Designing a minibinder against a Chloroflexota HAD family hydrolase

The target was a HAD family hydrolase from Chloroflexota, possibly a single domain of it.

Target sequence: MNIYFDCDYTLITWDGKLRPKVEDTFRKLKEDGHDIYVWSGVGIRWLEVRRHNLEQYVTDCFHKPLFDYERKMQEFGIDPRPDIIVDDYLEITRFFGGIRITPYVYEKLDDRDMDKVYQFISSVSSNQRPDFTLNS

Starting binder sequence: MSLRDLARNHRNPFEFIADFAGAVREAVEEGESPADIVALMLREIARFVRRNRASSYQQYELEKHAPLVARRLGLGGAYLEEVERRARRRQ

Here is the predicted structure of the unmutated complex.
Amino acid sequence: MNIYFDCDYTLITWDGKLRPKVEDTFRKLKEDGHDIYVWSGVGIRWLEVRRHNLEQYVTDCFHKPLFDYERKMQEFGIDPRPDIIVDDYLEITRFFGGIRITPYVYEKLDDRDMDKVYQFISSVSSNQRPDFTLNS
Amino acid sequence: MSLRDLARNHRNPFEFIADFAGAVREAVEEGESPADIVALMLREIARFVRRNRASSYQQYELEKHAPLVARRLGLGGAYLEEVERRARRRQ
Repeated sequence: MNIYFDCDYTLITWDGKLRPKVEDTFRKLKEDGHDIYVWSGVGIRWLEVRRHNLEQYVTDCFHKPLFDYERKMQEFGIDPRPDIIVDDYLEITRFFGGIRITPYVYEKLDDRDMDKVYQFISSVSSNQRPDFTLNS
Repeated sequence: MSLRDLARNHRNPFEFIADFAGAVREAVEEGESPADIVALMLREIARFVRRNRASSYQQYELEKHAPLVARRLGLGGAYLEEVERRARRRQ
């Protein structure tokens, strides 16, 4: 699947500190055959991806649409389309499909919400194996 | 463009974001105090939201932009102090 992660308050704090278990989650998702993308309403965040040594897991980075989602996806050159998104804001997860994660604003070293994200994606992938793809 | 005029001159959140960092940089270069700059940053976001009837999602994402710009321009400490001050006021 093509999995899009929001950057601020999903992967990093207000001051750029990495949420616990992000690398572990990205590694496991890649091992499971998924492609990982990072998108942000404030711009293309390759700098943050590289700062945290995550570039080996991330296929591409995009501007994230904040409105007119289909038109903005074309305008921003977003390809492939997200299969699942991970975001701290509920509305956009309802539009694209995905999981709302608790906002990670301040460092909390015992935060384990990335493990829940992995479990959710794994459960969706299991239900979408060959049976889901047979309608093509 | 002056930070004080930023909300008045933009209708599109992506255009507001594009000019935001430059406007904050100008205020820093003009010698305004860090606390005043941060207060104005947050006020201009709120003004943009009200003037353009920005959705709650747009507001949320614009508010995330403030600490990013603040850190880039040496205002991270002032940003944190202002957020803490506003949180205490609500208690």

Every structure and outcome here reflects a computer model's reading of the interface, and none was measured at the bench.

The first variant changed binder phenylalanine 14 to lysine, glutamine 58 to lysine and glutamate 61 to phenylalanine, and predicted binding was much weaker. The variant could not be placed reliably on the target. In the starting design, Phe14 had rested on target Leu66, Phe67, Lys72 and Phe76, Glu61 had formed a salt bridge with target Lys64, and Gln58 had made little contact. Losing that bridge and putting a positive charge near target Lys72 were both plausible causes. The starting design remained the parent.

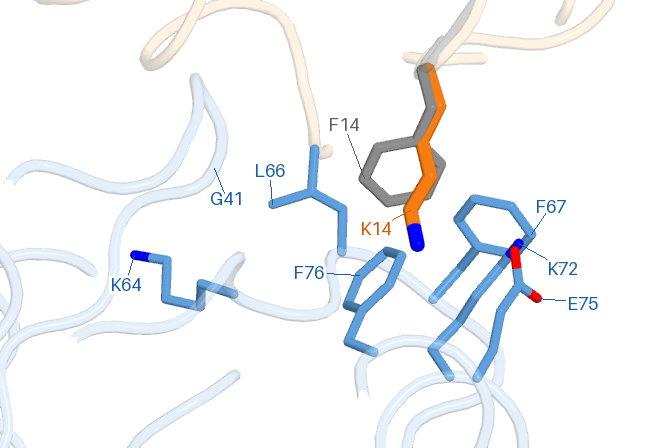
Phenylalanine 14 to lysine, laid onto the parent's pose near target Leu66, Phe67, Lys72 and Phe76, with the old side chain gray, the new one orange and target residues blue. These views use one predicted model apiece and draw its polar contacts as dashes; the text goes by what most predictions agree on, which may be fewer bonds.

Changing tyrosine 57 to glutamine, glutamine 58 to isoleucine and leucine 68 to phenylalanine was predicted to be damaging. Binder Tyr57 had packed against target Leu66, Tyr69, Tyr89 and Ile92 and hydrogen bonded to target Lys64. Glutamine gained a hydrogen bond to Tyr69 but lost Lys64 and Ile92, which suggested that it filled this largely nonpolar site less well than a ring. Binder positions 58 and 68 only grazed the target, before and after.

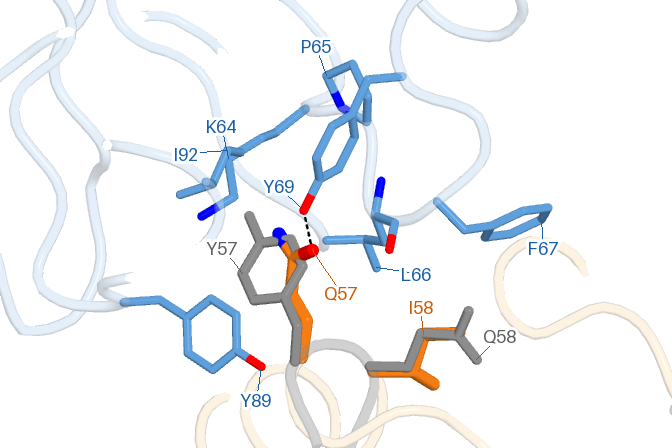
Tyrosine 57 to glutamine and glutamine 58 to isoleucine, with target Lys64, Leu66, Tyr69, Tyr89 and Ile92.

With phenylalanine 14 to aspartate as the only change, predicted binding was much stronger. This position, in the binder's second helix, traded its ring packing for a salt bridge with target Lys72. Binder Asn12 also settled against target Phe67, and binder Tyr57 gained a hydrogen bond to the backbone of target Pro65. Although the site looked hydrophobic, pairing with its lysine apparently mattered more than covering it, and the smaller side chain may have let the binder seat better. This variant became the parent.

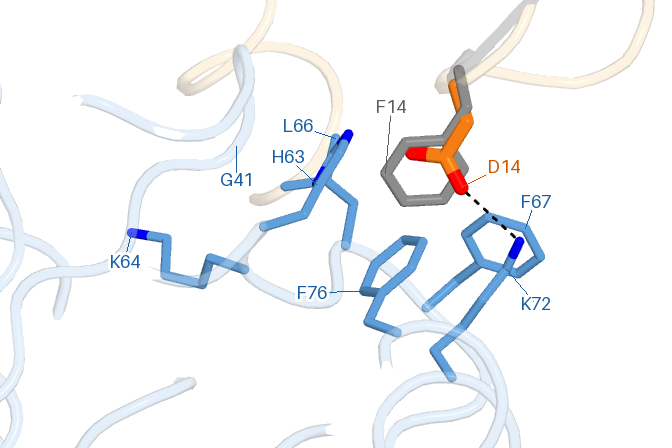
Phenylalanine 14 to aspartate, with target Leu66, Phe67, Lys72 and Phe76.

Tyrosine 57 to asparagine, glutamate 61 to arginine and leucine 80 to phenylalanine together were predicted to be very damaging. No dependable binding arrangement emerged. Asparagine was probably too short to reproduce the packing of binder Tyr57, and arginine put a positive charge where binder Glu61 had paired with target Lys64. Binder Leu80 had lain against target Trp14, and its share in the result could not be separated.

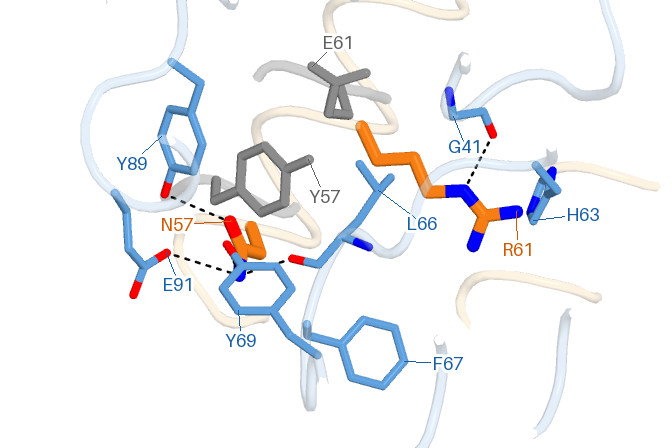
Tyrosine 57 to asparagine and glutamate 61 to arginine, with target Leu66, Phe67, Tyr69 and Tyr89.

Glycine 77 to arginine was predicted to be tolerated, with essentially no change in binding. Neither residue at this position in the binder's fifth helix made lasting contact with the target, so the added charge presumably had no partner. The change was not kept.

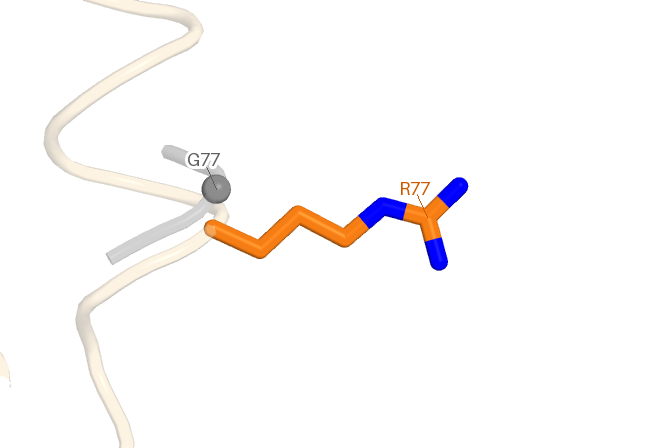
Glycine 77 to arginine, with no target residue near enough to be drawn.

The next variant combined alanine 66 to valine, arginine 71 to glycine and leucine 80 to phenylalanine, and its predicted binding was weaker. Binder Arg71 had packed on target Asp15, whereas glycine reached nothing and may also have loosened the fourth helix. Binder position 66 stayed off the interface. Binder Phe80 kept target Trp14 and added Tyr106, but binder Tyr57 lost its bond to target Pro65.

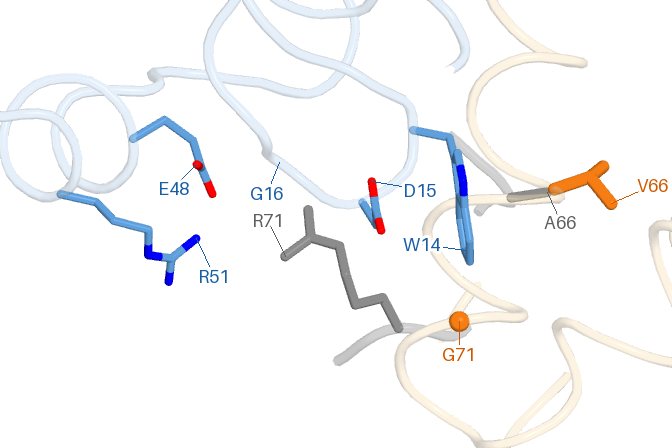
Arginine 71 to glycine and alanine 66 to valine, with target Trp14, Asp15, Glu48 and Arg51.

When asparagine 12 to lysine, proline 67 to methionine and arginine 71 to lysine were combined, predicted binding was weaker. Binder Lys12 still lay on target Phe67, binder Met67 still lay on target Trp14, and binder Lys71 touched both Trp14 and Asp15. Binder Asp14 now sat near target Glu75, a possible source of repulsion, but the contacts otherwise offered little explanation.

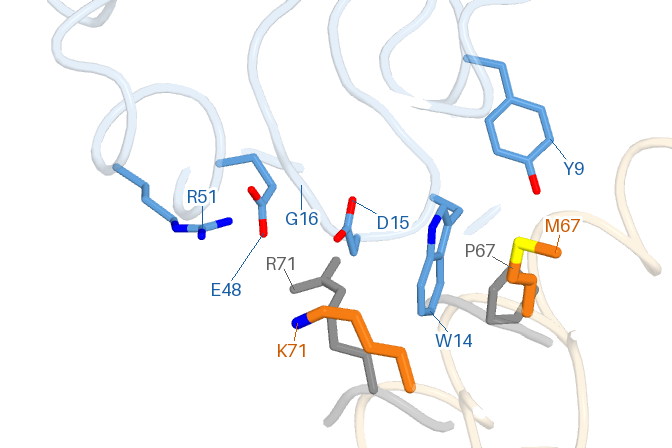
Arginine 71 to lysine and proline 67 to methionine, with target Tyr9, Trp14, Asp15 and Glu48.

Tyrosine 60 to histidine, paired with glycine 77 to arginine, left predicted binding about the same. Like the tyrosine, binder His60 hydrogen bonded to target Asp88 and packed on Asp88 and Tyr89, so a smaller polar ring seemed able to do the same job. A hydrogen bond to target Tyr89 from the backbone of binder Tyr57 gave way to one from binder Ser56, and Arg77 again found no partner. The parent was retained.

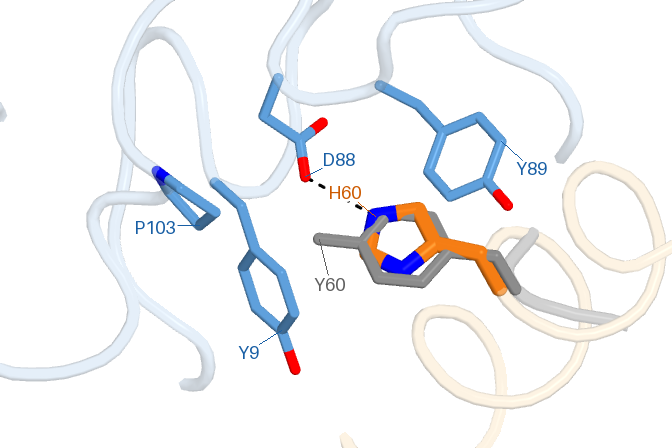
Tyrosine 60 to histidine, with target Tyr9, Asp88 and Tyr89.

Leucine 68 to asparagine with glutamate 84 to leucine was predicted to be strongly damaging. Binder Leu68 had packed on target Val42, while the asparagine in this variant only brushed target Asp8 and Trp14. Binder position 84 had no stable contact either way. Binder Asn12 left target Phe67, binder Tyr57 lost its bond to target Pro65, and binder Asp14 came near target Glu75. These scattered differences suggested a shift of the whole binder that could not be assigned to either change.

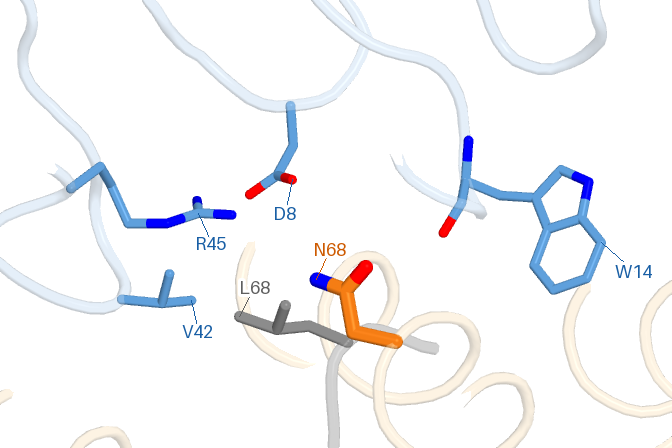
Leucine 68 to asparagine, with target Asp8, Trp14, Val42 and Arg45.

For isoleucine 17 to tryptophan together with proline 67 to methionine, predicted binding was weaker. Binder Ile17 had lightly touched target Gly41, Val42 and Leu66, and the much larger tryptophan only skimmed Val42. Binder Met67 kept the proline's contact with target Trp14. The bond from binder Tyr57 to target Pro65 disappeared, perhaps because the added bulk altered the seating.

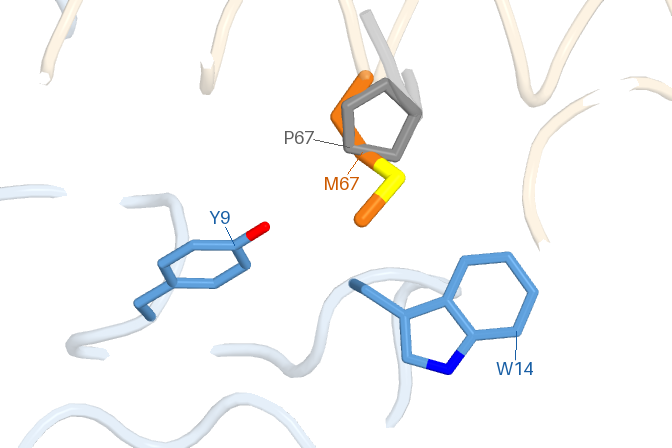
Proline 67 to methionine, with target Tyr9 and Trp14.

On its own, tyrosine 60 to phenylalanine was predicted to be damaging. The binder's ring still packed on target Asp88 and Tyr89, but without a hydroxyl it could not hydrogen bond to Asp88. A new bond from binder Arg71 to the backbone of target Trp14 did not make up the difference. Since histidine had kept the Asp88 bond and been tolerated, position 60 appeared to need a hydrogen bond donor.

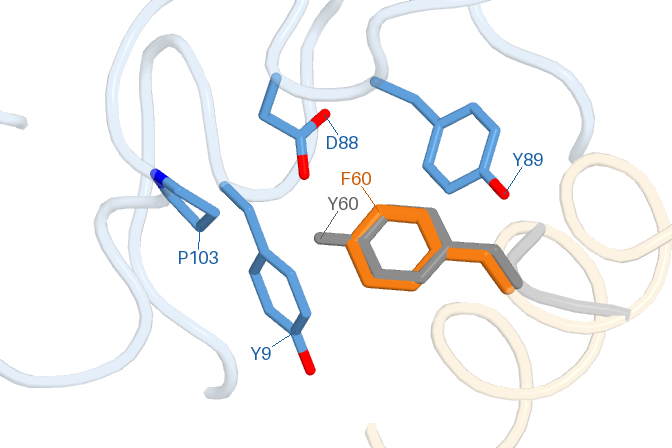
Tyrosine 60 to phenylalanine, with target Tyr9, Asp88 and Tyr89.

Isoleucine 17 to valine and glycine 76 to isoleucine made predicted binding far weaker. Both new side chains made closer contact than the old, binder Val17 with target Val42 and binder Ile76 with target Trp14. However, binder Tyr57 lost both its bond to target Pro65 and its packing on target Tyr69. A branched side chain in place of glycine might have levered the binder out of position, though the two changes were not separated.

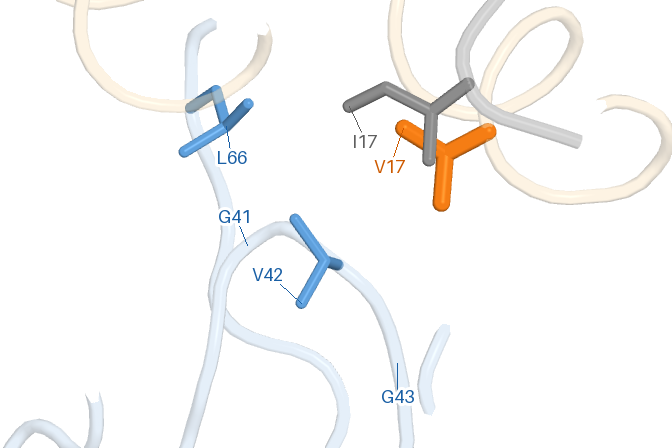
Isoleucine 17 to valine, with target Gly41, Val42, Gly43 and Leu66.

A variant with serine 56 to proline and arginine 71 to glycine was predicted to be damaging. Binder position 56 stayed in slight contact with target Tyr89, while Gly71 gave up the packing on target Asp15. Binder Tyr57 again lost its bond to target Pro65. Proline and glycine can both disrupt a helix, and both changes fell in the binder's fourth, which carried much of the interface.

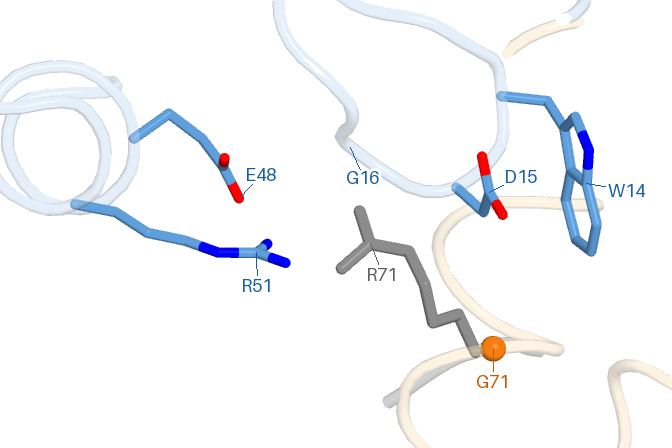
Arginine 71 to glycine, with target Trp14, Asp15, Glu48 and Arg51.

Histidine 65 to alanine, leucine 68 to asparagine and leucine 80 to phenylalanine were together predicted to be advantageous. Binder Ala65 largely withdrew from target Val42, while binder Asn68 packed on Val42 and hydrogen bonded to target Asp8 and Arg45. An amide suits such a pair because it can both donate and accept hydrogen bonds. Binder Phe80 lay against target Trp14 and Tyr106, and binder Arg71 bonded to the Trp14 backbone. Asn68 and Phe80 had each appeared in variants predicted to bind more weakly, so context seemed important; removing the histidine may have given the asparagine room. All three changes passed into the new parent.

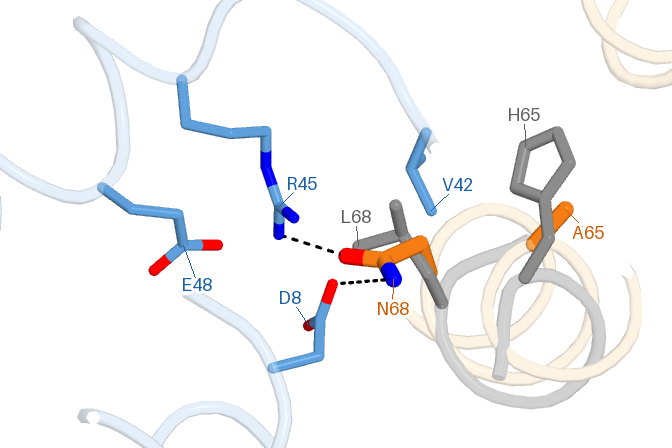
Leucine 68 to asparagine and histidine 65 to alanine, with target Asp8, Val42, Arg45 and Glu48.

With serine 56 to glutamate, glutamine 58 to methionine and proline 67 to phenylalanine, predicted binding was much weaker. In this parent, binder Gln58 hydrogen bonded to the backbone of target Leu66. Methionine packed on target Leu66 and Phe67 but could not replace that bond. Binder Glu56 hardly reached target Tyr89. Binder Phe67 kept contact with target Trp14, yet binder Tyr79 lost it, possibly displaced by the new ring. The bond from binder Tyr57 to target Pro65 was also gone.

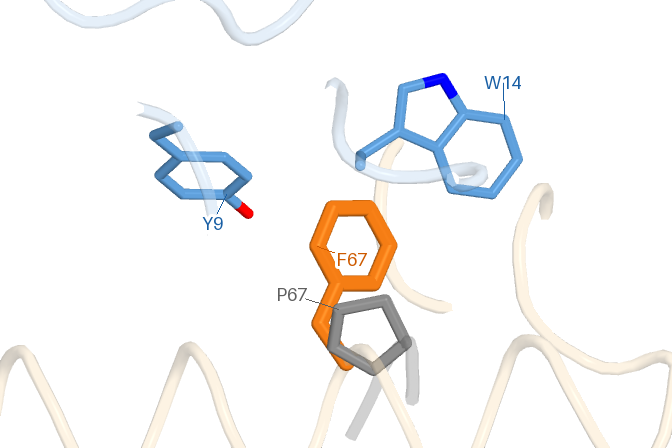
Proline 67 to phenylalanine, with target Tyr9 and Trp14.

Tyrosine 60 to histidine combined with glycine 76 to serine gave stronger predicted binding. Binder His60 preserved the hydrogen bond to target Asp88 and the packing on Tyr89, and binder Ser76 rested on target Trp14, which glycine had scarcely reached. Binder Glu61 added packing on target Lys64, and binder Arg71 was no longer close to the like charge of target Arg51. Histidine had looked neutral earlier, which hinted at a role for the serine, but the parent differed and serine was never tried alone. Both changes were carried forward.

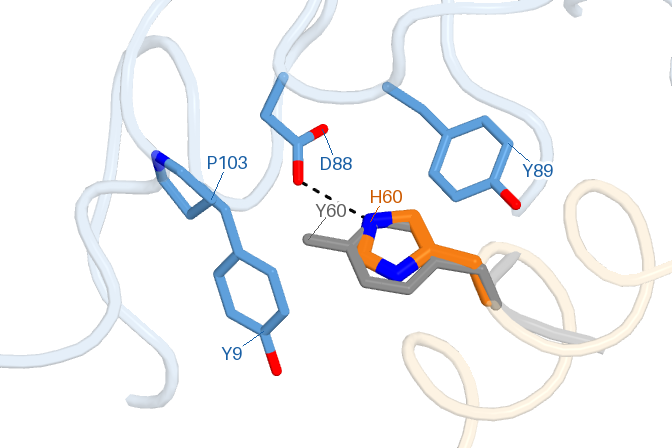
Tyrosine 60 to histidine, with target Tyr9, Asp88 and Tyr89.

Changing glutamine 58 to phenylalanine, glutamate 61 to aspartate and alanine 65 to glutamine was predicted to be severely damaging. The model found no convincing placement for the binder. Phenylalanine could not make the bond that binder Gln58 had made to target Leu66, the shorter aspartate may have fallen short of target Lys64, and glutamine restored bulk near target Val42. Any of these could have contributed.

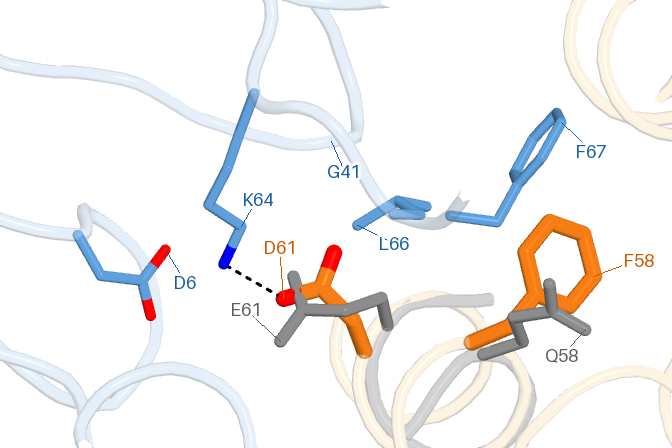
Glutamate 61 to aspartate and glutamine 58 to phenylalanine, with target Asp6, Lys64, Leu66 and Phe67.

The best design carried Asp14, His60, Ala65, Asn68, Ser76 and Phe80. Its interface was modelled with confidence, and its predicted binding was much stronger than that of the starting design.

Final binder sequence: MSLRDLARNHRNPDEFIADFAGAVREAVEEGESPADIVALMLREIARFVRRNRASSYQQHELEKAAPNVARRLGLSGAYFEEVERRARRRQ

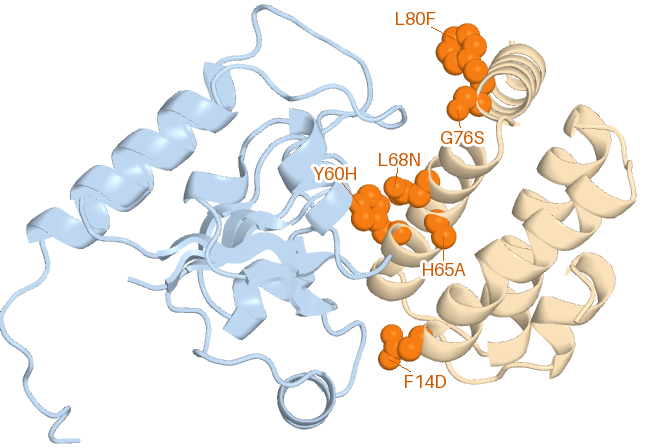
The whole final complex, with the target pale blue, the binder pale orange and side chains that differ from the start as orange spheres.

Against this target, the predictions favored a small acidic residue at binder position 14, facing target Lys72, and a hydrogen bond donor such as histidine or tyrosine at binder position 60, facing target Asp88. Single changes supported both. The other preferences rested on combined changes and were less certain. The binder's fourth helix carried most of the interface, with Tyr57 among target Leu66, Tyr69, Tyr89 and Ile92, Gln58 bonded to the Leu66 backbone, and Glu61 paired with target Lys64. Binder Lys64, never varied, formed salt bridges with target Asp6 and Asp88. Further along, the predictions favored binder Asn68 between target Asp8 and Arg45 when accompanied by Ala65 and Phe80, and binder Arg71 reaching target Asp15 and Glu48. Target Trp14 was covered by binder Pro67, Ser76, Tyr79 and Phe80.

The predictions disfavored a purely nonpolar ring at binder position 60, and variants that replaced Tyr57, Gln58, Glu61 or Arg71, enlarged Pro67, or put isoleucine at position 76. Every variant that replaced Glu61 lacked a reliable placement, even though this glutamate sat near several target aspartates. Extra hydrophobic contact was a poor guide, whereas losing the hydrogen bond from binder Tyr57 to the backbone of target Pro65 consistently accompanied weaker predicted binding.